# Changing a minibinder against an Rrf2 family regulator

The target is an Rrf2 family transcriptional regulator from a Tissierellia bacterium, and the sequence shown may be just one domain of it.

Target: MNISSRGRYGLRAMCELAMSAEETKLSLRTIASNQDLPLRYMEHLFAQLKSAGLVESSRGAQGGYSLARRPEEITVREVVSALEGEPSVLSCAGQSCEDECPRMESCLTKPLWEQIDLVASDLMSRITLADLLAGNIPNRKENE

Starting binder, 83 residues: GGWVAEVLEQLEDTLPREVYEMIKWMMEQVEKDADDLSLDEIEEMIEEYFEFLKKEYADQVSDEELEEIKERFLEAAREHFGQ

The site spans two helical stretches of the target, Ser5 to Tyr9 and Leu39 to Gln48, plus loop residues Asp36 to Pro38 and Gly94. All structures and binding outcomes here are computed, not measured. Each mutant is built on the running best and compared with it, beginning with the starting binder, which has no reliable pose on the target.

## Mutant 1: p.Met26Phe

Q: Verdict on p.Met26Phe?

A: Predicted to be neutral. An aromatic ring replaces a flexible side chain in binder helix 2, but neither version settles on the target, so there are no dependable contacts to compare. The starting binder stays.

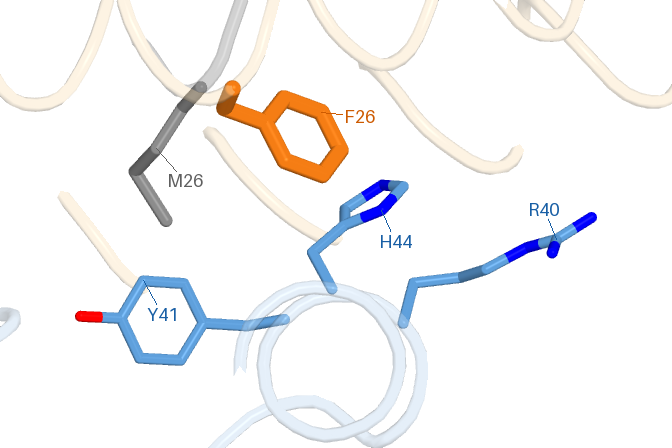
The p.Met26Phe change near target Arg40, Tyr41 and His44, with the old side chain gray, the new one orange and target residues blue. Throughout, dashed lines are the polar contacts of just the one model drawn; a bond that most other predictions lack is treated as absent in the text.

## Mutant 2: p.Glu21Trp, p.Met22Arg, p.Asp33Lys, p.Phe52Met

Q: Do these four changes improve, impair or maintain binding?

A: They likely impair it. Binder helix 2 loses two acids and gains two bases and a bulky ring, while helix 3 loses a ring. The pose remains uncertain, so contacts cannot explain the drop. None is kept.

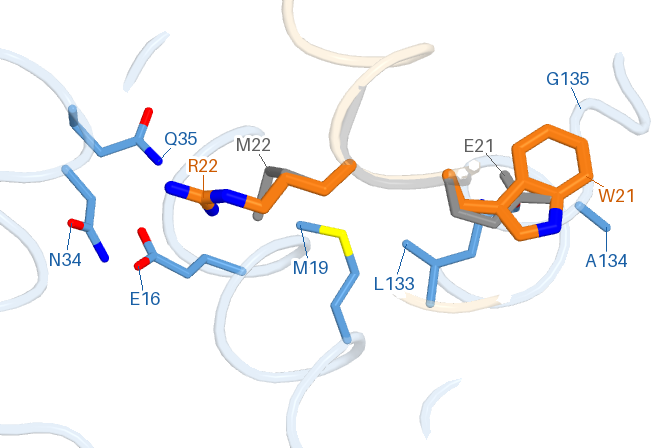
The p.Met22Arg and p.Glu21Trp changes near target Glu16, Met19, Asn34 and Gln35, with the old binder overlaid on the new pose.

## Mutant 3: p.Glu18Ala, p.Glu48Phe, p.Lys55His, p.Tyr57Lys

Q: I'm worried these changes might wreck binding. Should I be?

A: Somewhat, as binding is predicted to worsen. An acid disappears from binder helix 2, and the other three changes rearrange charges and rings on helix 3. With no trustworthy pose, the cause is unclear. The starting binder remains the running best.

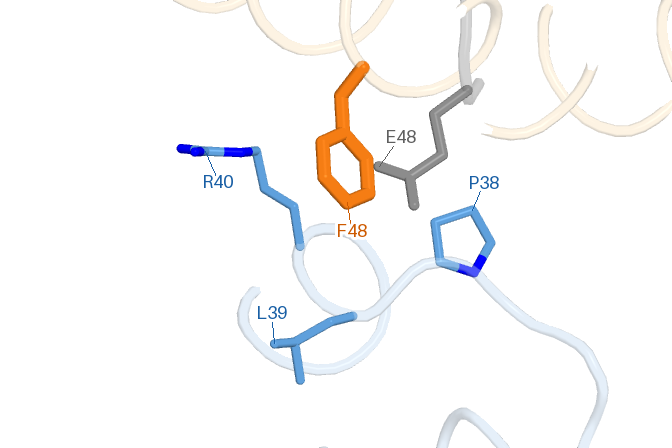
The p.Glu48Phe change near target Pro38, Leu39 and Arg40.

## Mutant 4: p.Arg17Val, p.Met26Leu, p.Tyr49Met, p.Glu56Ala

Q: Would these changes disrupt binding to the target?

A: Yes, predicted binding is weaker. All four positions, spread over binder helices 2 and 3, now hold nonpolar side chains. Placement is still too uncertain to say why this fares worse, and the set is dropped.

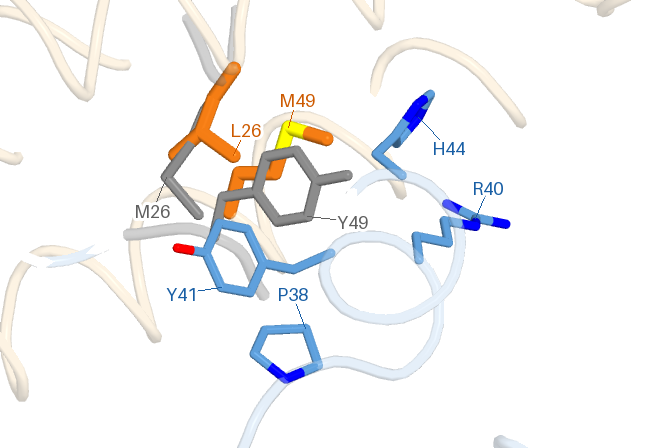
The p.Tyr49Met and p.Met26Leu changes near target Pro38, Arg40, Tyr41 and His44.

## Mutant 5: p.Met22Asp, p.Gln29Gly, p.Leu37Glu, p.Met45Val

Q: Verdict on this set?

A: Strongly beneficial in the prediction, and a definite pose appears. On binder helix 2, Asp22 hydrogen-bonds to target Ser5 and forms a salt bridge with target Arg6, while Gly29 just brushes target His44. Glu37, in a binder loop, pairs with target Arg40, and Val45 on helix 3 rests against that same arginine.

The new acids plausibly complement this basic surface, and the smaller residues may allow a closer approach, but no single change can take the credit. All four carry forward.

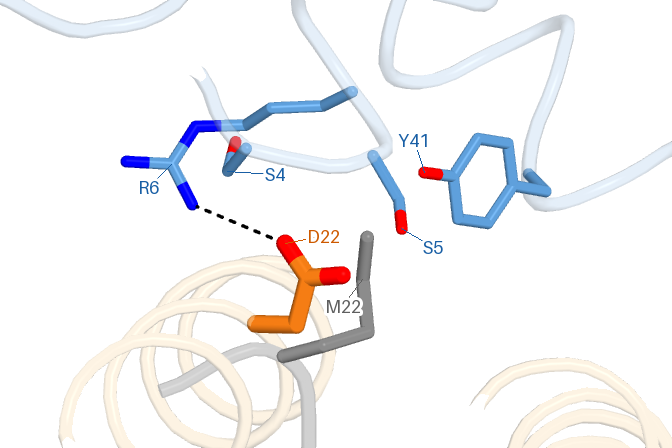
The p.Met22Asp change near target Ser4, Ser5, Arg6 and Tyr41.

## Mutant 6: p.Lys32Arg, p.Asp35Glu, p.Ile42Val

Q: Do these conservative changes improve, impair or maintain binding?

A: They likely improve it. On binder helix 2, Arg32 grazes target His44, whereas the lysine had no lasting contact. Binder positions 35 (helix 2) and 42 (helix 3) make no stable contact before or after, and binder Tyr49 loses its hydrogen bond to the backbone of target Arg40. The contacts do not account for the gain. This becomes the running best.

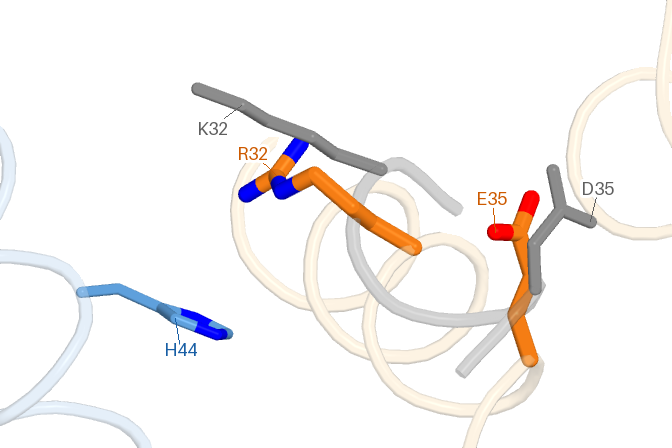
The p.Lys32Arg and p.Asp35Glu changes, shown with target His44.

## Mutant 7: p.Met26Phe

Q: I'm worried p.Met26Phe might wreck binding in this background. Should I be?

A: No, it is predicted to enhance binding greatly. Binder Met26 lay against target Tyr41 alone, but Phe26 reaches target Arg40, Tyr41 and His44. A broad, rigid ring probably suits these flat side chains. The gain comes despite binder Glu18 losing a salt bridge to target Arg8 and binder Tyr49 leaving target Arg40.

The same change was neutral in mutant 1, suggesting that the ring helps only once the binder has a settled pose. Phe26 is kept.

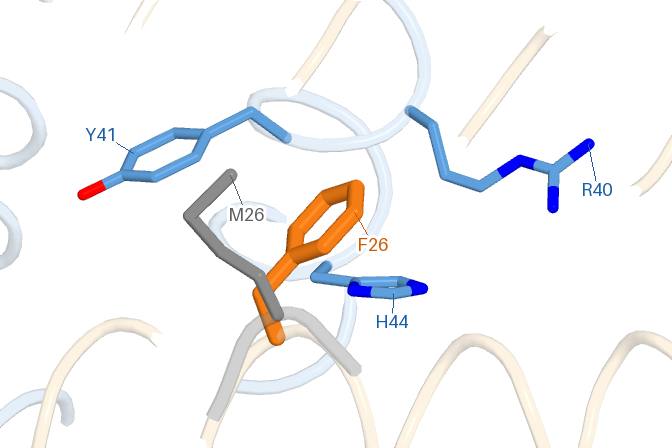
The p.Met26Phe change beside target Arg40, Tyr41 and His44.

## Mutant 8: p.Arg17Leu, p.Val30Ile, p.Glu48Arg, p.Phe52Trp

Q: Would these changes disrupt binding?

A: No, modelled binding looks about the same. On binder helix 2, Leu17 loses the arginine's contact with target Gly94, while Ile30 packs against target Arg40 and His44, where valine only skimmed the histidine. On helix 3, Arg48 loosens contact with target Pro38, and Trp52 keeps the phenylalanine's partners, target Tyr9, Leu37, Pro38 and Tyr41. Binder Asp22 gains packing against target Tyr41. Gains and losses may cancel, and mutant 7 stays.

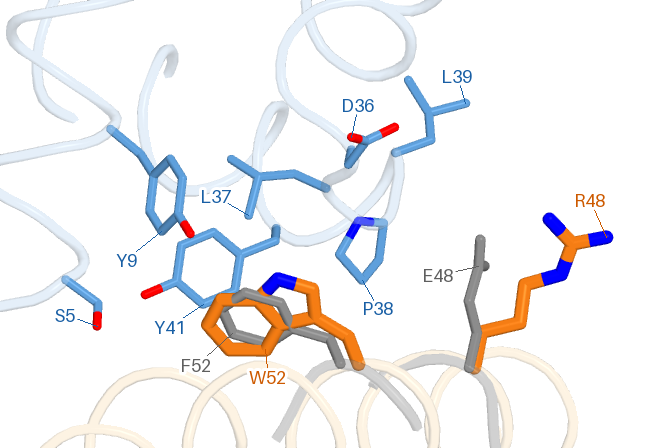
The p.Phe52Trp and p.Glu48Arg changes near target Tyr9, Leu37, Pro38 and Tyr41.

## Mutant 9: p.Arg17Leu, p.Val45Gln, p.Glu56Ile

Q: Verdict on these three?

A: Predicted to be strongly detrimental. Glu56, on binder helix 3, hydrogen-bonds to target Ser5 and Tyr9 and forms a salt bridge with target Arg8. Isoleucine retains only the packing against that tyrosine. Binder Gln45 touches target Arg40 as valine did, binder Leu17 again loses target Gly94, and binder Asp22 loses its hydrogen bond to target Tyr41.

Since Leu17 was tolerated in mutant 8, removing the acid is the likeliest cause, though Gln45 may contribute. None is kept.

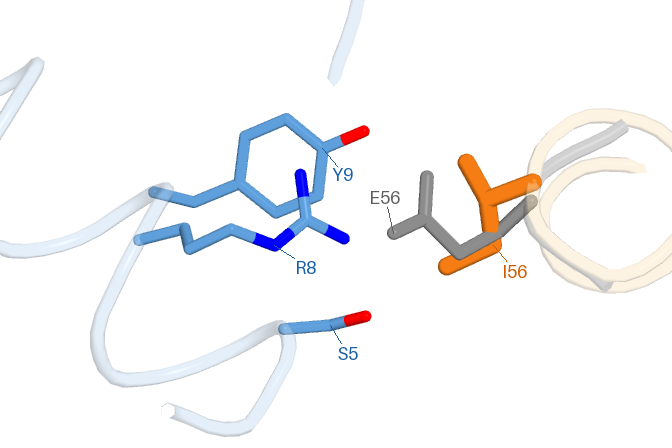
The p.Glu56Ile change near target Ser5, Arg8 and Tyr9.

## Mutant 10: p.Glu18Asp

Q: Does p.Glu18Asp improve, impair or maintain binding?

A: It likely maintains it. Shortening this acid on binder helix 2 trades a glancing contact with target Ser5 for one with target Asn2, so little seems at stake. The running best keeps Glu18.

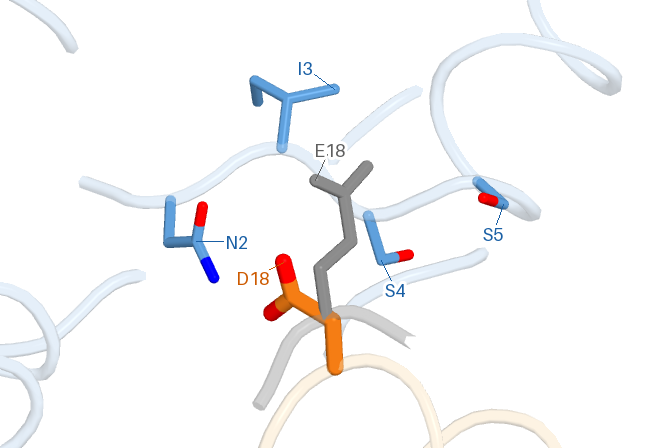
The p.Glu18Asp change near target Asn2, Ile3, Ser4 and Ser5.

## Mutant 11: p.Asp22Met, p.Phe26Leu, p.Glu37Leu

Q: I'm worried these changes might wreck binding. Should I be?

A: Yes, binding is predicted to worsen sharply. Binder Met22 lies against target Arg6 and Tyr41 but loses the aspartate's hydrogen bond to that tyrosine. Binder Leu26 keeps only target Tyr41 among the ring's partners, and binder Leu37 replaces the salt bridge to target Arg40 with packing. Binder Tyr49 gains contact with target Pro38 and Arg40, but nonpolar contact seems a poor substitute for the acids and ring. The set is discarded.

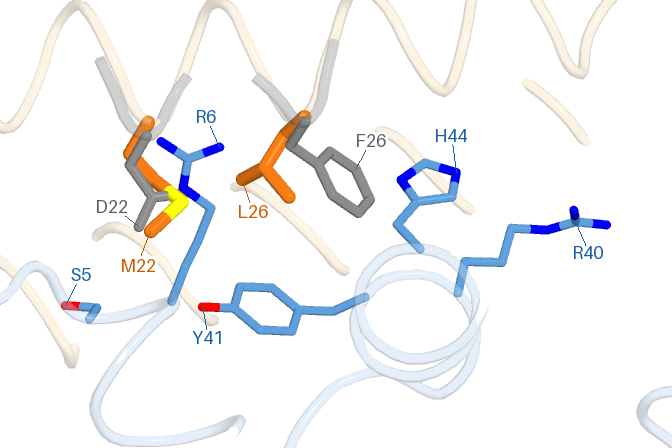
The p.Phe26Leu and p.Asp22Met changes near target Ser5, Arg6, Arg40, Tyr41 and His44.

## Mutant 12: p.Glu21Lys

Q: Would p.Glu21Lys disrupt binding?

A: No, predicted binding looks undisturbed. Neither side chain at this position on binder helix 2 holds a contact with the target, which probably explains why reversing the charge matters so little. Glu21 stays.

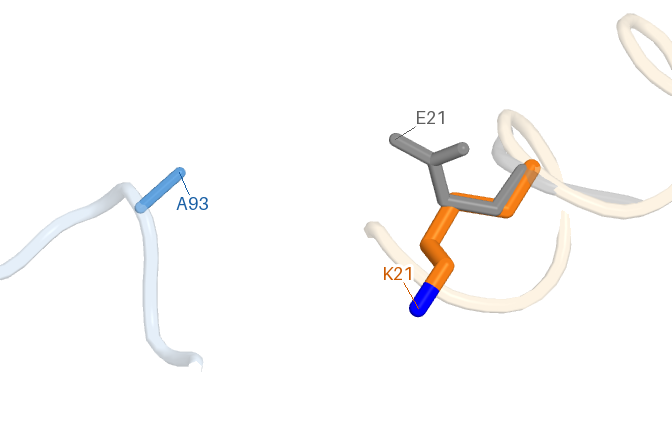
The p.Glu21Lys change, shown with target Ala93.

## Mutant 13: p.Val30Gln, p.Asp33Ile, p.Glu37His, p.Glu56Asp

Q: Verdict on these four?

A: Very detrimental, by prediction. Binder Asp33 (helix 2) and Glu37 both form salt bridges with target Arg40, which their replacements merely graze, and the former's hydrogen bond to target His44 goes too. Binder Asp56 keeps the hydrogen bonds to target Ser5 and Tyr9 but loses target Arg8, perhaps because it is too short. Binder position 30 shifts its faint contact from target His44 to Arg40.

Binder Trp25 gains a backbone hydrogen bond with target His44, but binder Phe26 loses that histidine and binder Asp22 its bond to target Tyr41. The broken charge pairs probably drive the decline. Mutant 7 stays.

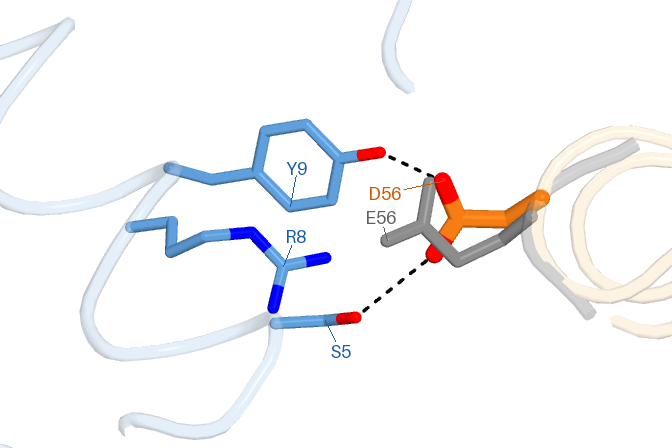
The p.Glu56Asp change near target Ser5, Arg8 and Tyr9.

## Mutant 14: p.Asp22Met, p.Gly29Gln, p.Val45Met

Q: Do these changes improve, impair or maintain binding?

A: They likely impair it severely. All three restore starting residues. Binder Met22 trades the hydrogen bond to target Tyr41 for packing against target Ser5, Arg6 and Tyr41, and binder Met45 still touches target Arg40. Binder Gln29 now presses against target His44 and hydrogen-bonds to it, while binder Tyr49 gains contacts with target Arg40 and His44.

However, binder Phe26 loses both those partners, and binder Trp25 loses its hydrogen bond to target Gln48. The larger side chains may push the rings out of place. None carries forward.

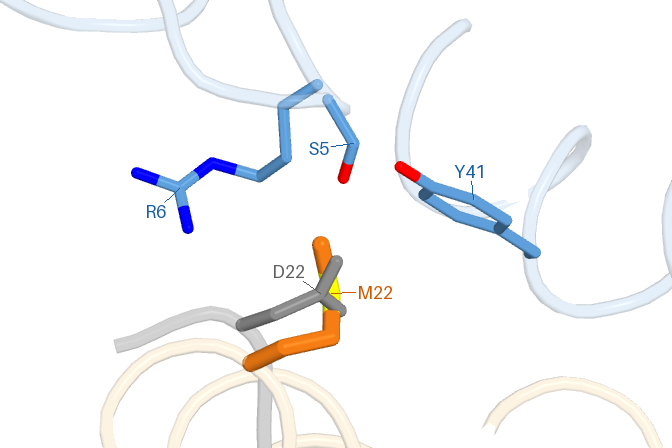
The p.Asp22Met change near target Ser5, Arg6 and Tyr41.

## Mutant 15: p.Arg17Glu

Q: I'm worried p.Arg17Glu might wreck binding. Should I be?

A: No, it seems to leave modelled binding alone. Binder Arg17 rests on target Gly94, which glutamate hardly reaches. Together with mutant 8, this suggests that the contact is dispensable. The running best is unchanged.

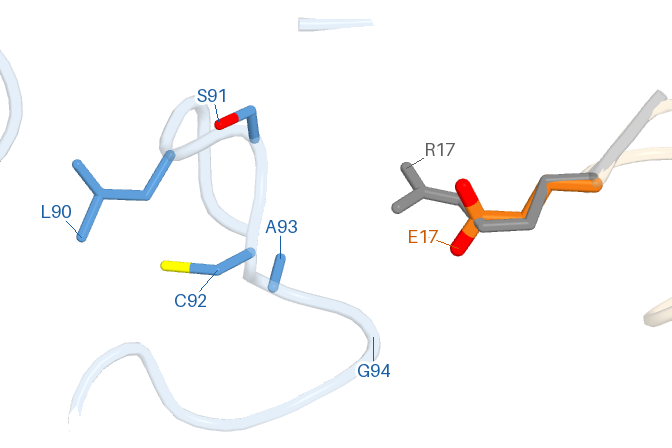
The p.Arg17Glu change near target Leu90 to Gly94.

## Mutant 16: p.Glu18Leu, p.Asp22Glu, p.Phe26Met, p.Glu37Leu

Q: Would these changes disrupt binding?

A: Yes, predicted binding falls steeply. Binder Leu18 packs against target Ser4 instead of skimming Ser5. Binder Glu22 keeps its charge but loses the hydrogen bond to target Tyr41, only brushing it and target Ser4 to Arg6. Binder Met26 touches target Tyr41 alone, binder Leu37 cannot form the salt bridge to target Arg40, and binder Asp33 loses its bond to target His44.

Binder Tyr49 gains packing against target Pro38 and Arg40 and a hydrogen bond to the backbone of target Tyr41, apparently too little to compensate. Given mutant 7, losing the ring probably explains part of the fall. The set is dropped.

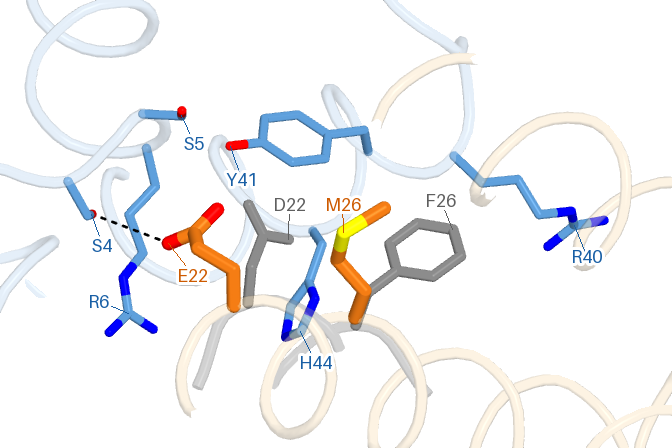
The p.Asp22Glu and p.Phe26Met changes near target Ser4, Ser5, Arg6, Arg40, Tyr41 and His44.

## The best design and what this target wants

Mutant 7 is the best overall, with a confidently modelled interface and far better predicted binding than the start. It carries p.Met22Asp, p.Met26Phe, p.Gln29Gly, p.Lys32Arg, p.Asp35Glu, p.Leu37Glu, p.Ile42Val and p.Met45Val.

Final binder: GGWVAEVLEQLEDTLPREVYEDIKWFMEGVERDAEDESLDEVEEVIEEYFEFLKKEYADQVSDEELEEIKERFLEAAREHFGQ

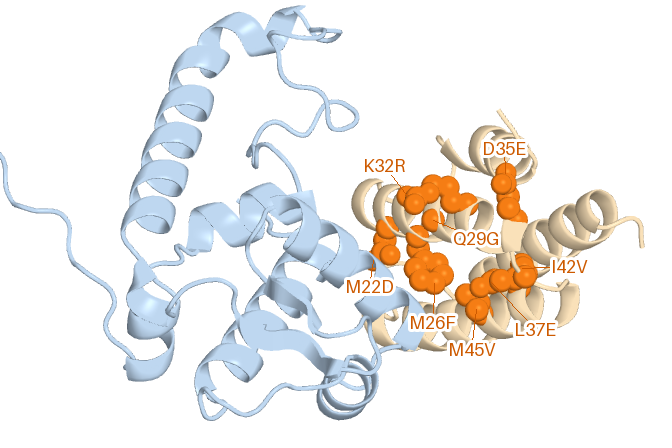
The whole final complex, with the target pale blue, the binder pale orange and side chains that differ from the start as orange spheres.

The predictions favor aromatic rings around target Tyr41, supplied by binder Trp25, Phe26, Tyr49 and Phe52. Phe26 has the clearest support, because its gain comes from a single change. Trp25 also reaches target Arg6, His44, Leu45 and Gln48, but is never varied. Position 52 appears to accept tryptophan too.

Around these rings, the predictions favor well-placed acids: binder Asp33 and Glu37 for target Arg40, binder Glu56 for target Ser5, Arg8 and Tyr9, and binder Asp22 for target Tyr41. Small residues at binder positions 29 and 45 also seem preferred. These preferences are inferred from grouped changes. Binder Lys55 pairs with target Asp36, and binder Tyr57 hydrogen-bonds to target Ser5, though neither is tested in the settled pose.

Binder positions 17, 18 and 21 tolerate the single changes tried. The predictions argue against making the interface acids nonpolar, assuming that aspartate and glutamate are interchangeable at 22 or 56, giving up the ring at 26, or adding bulk at 29 and 45.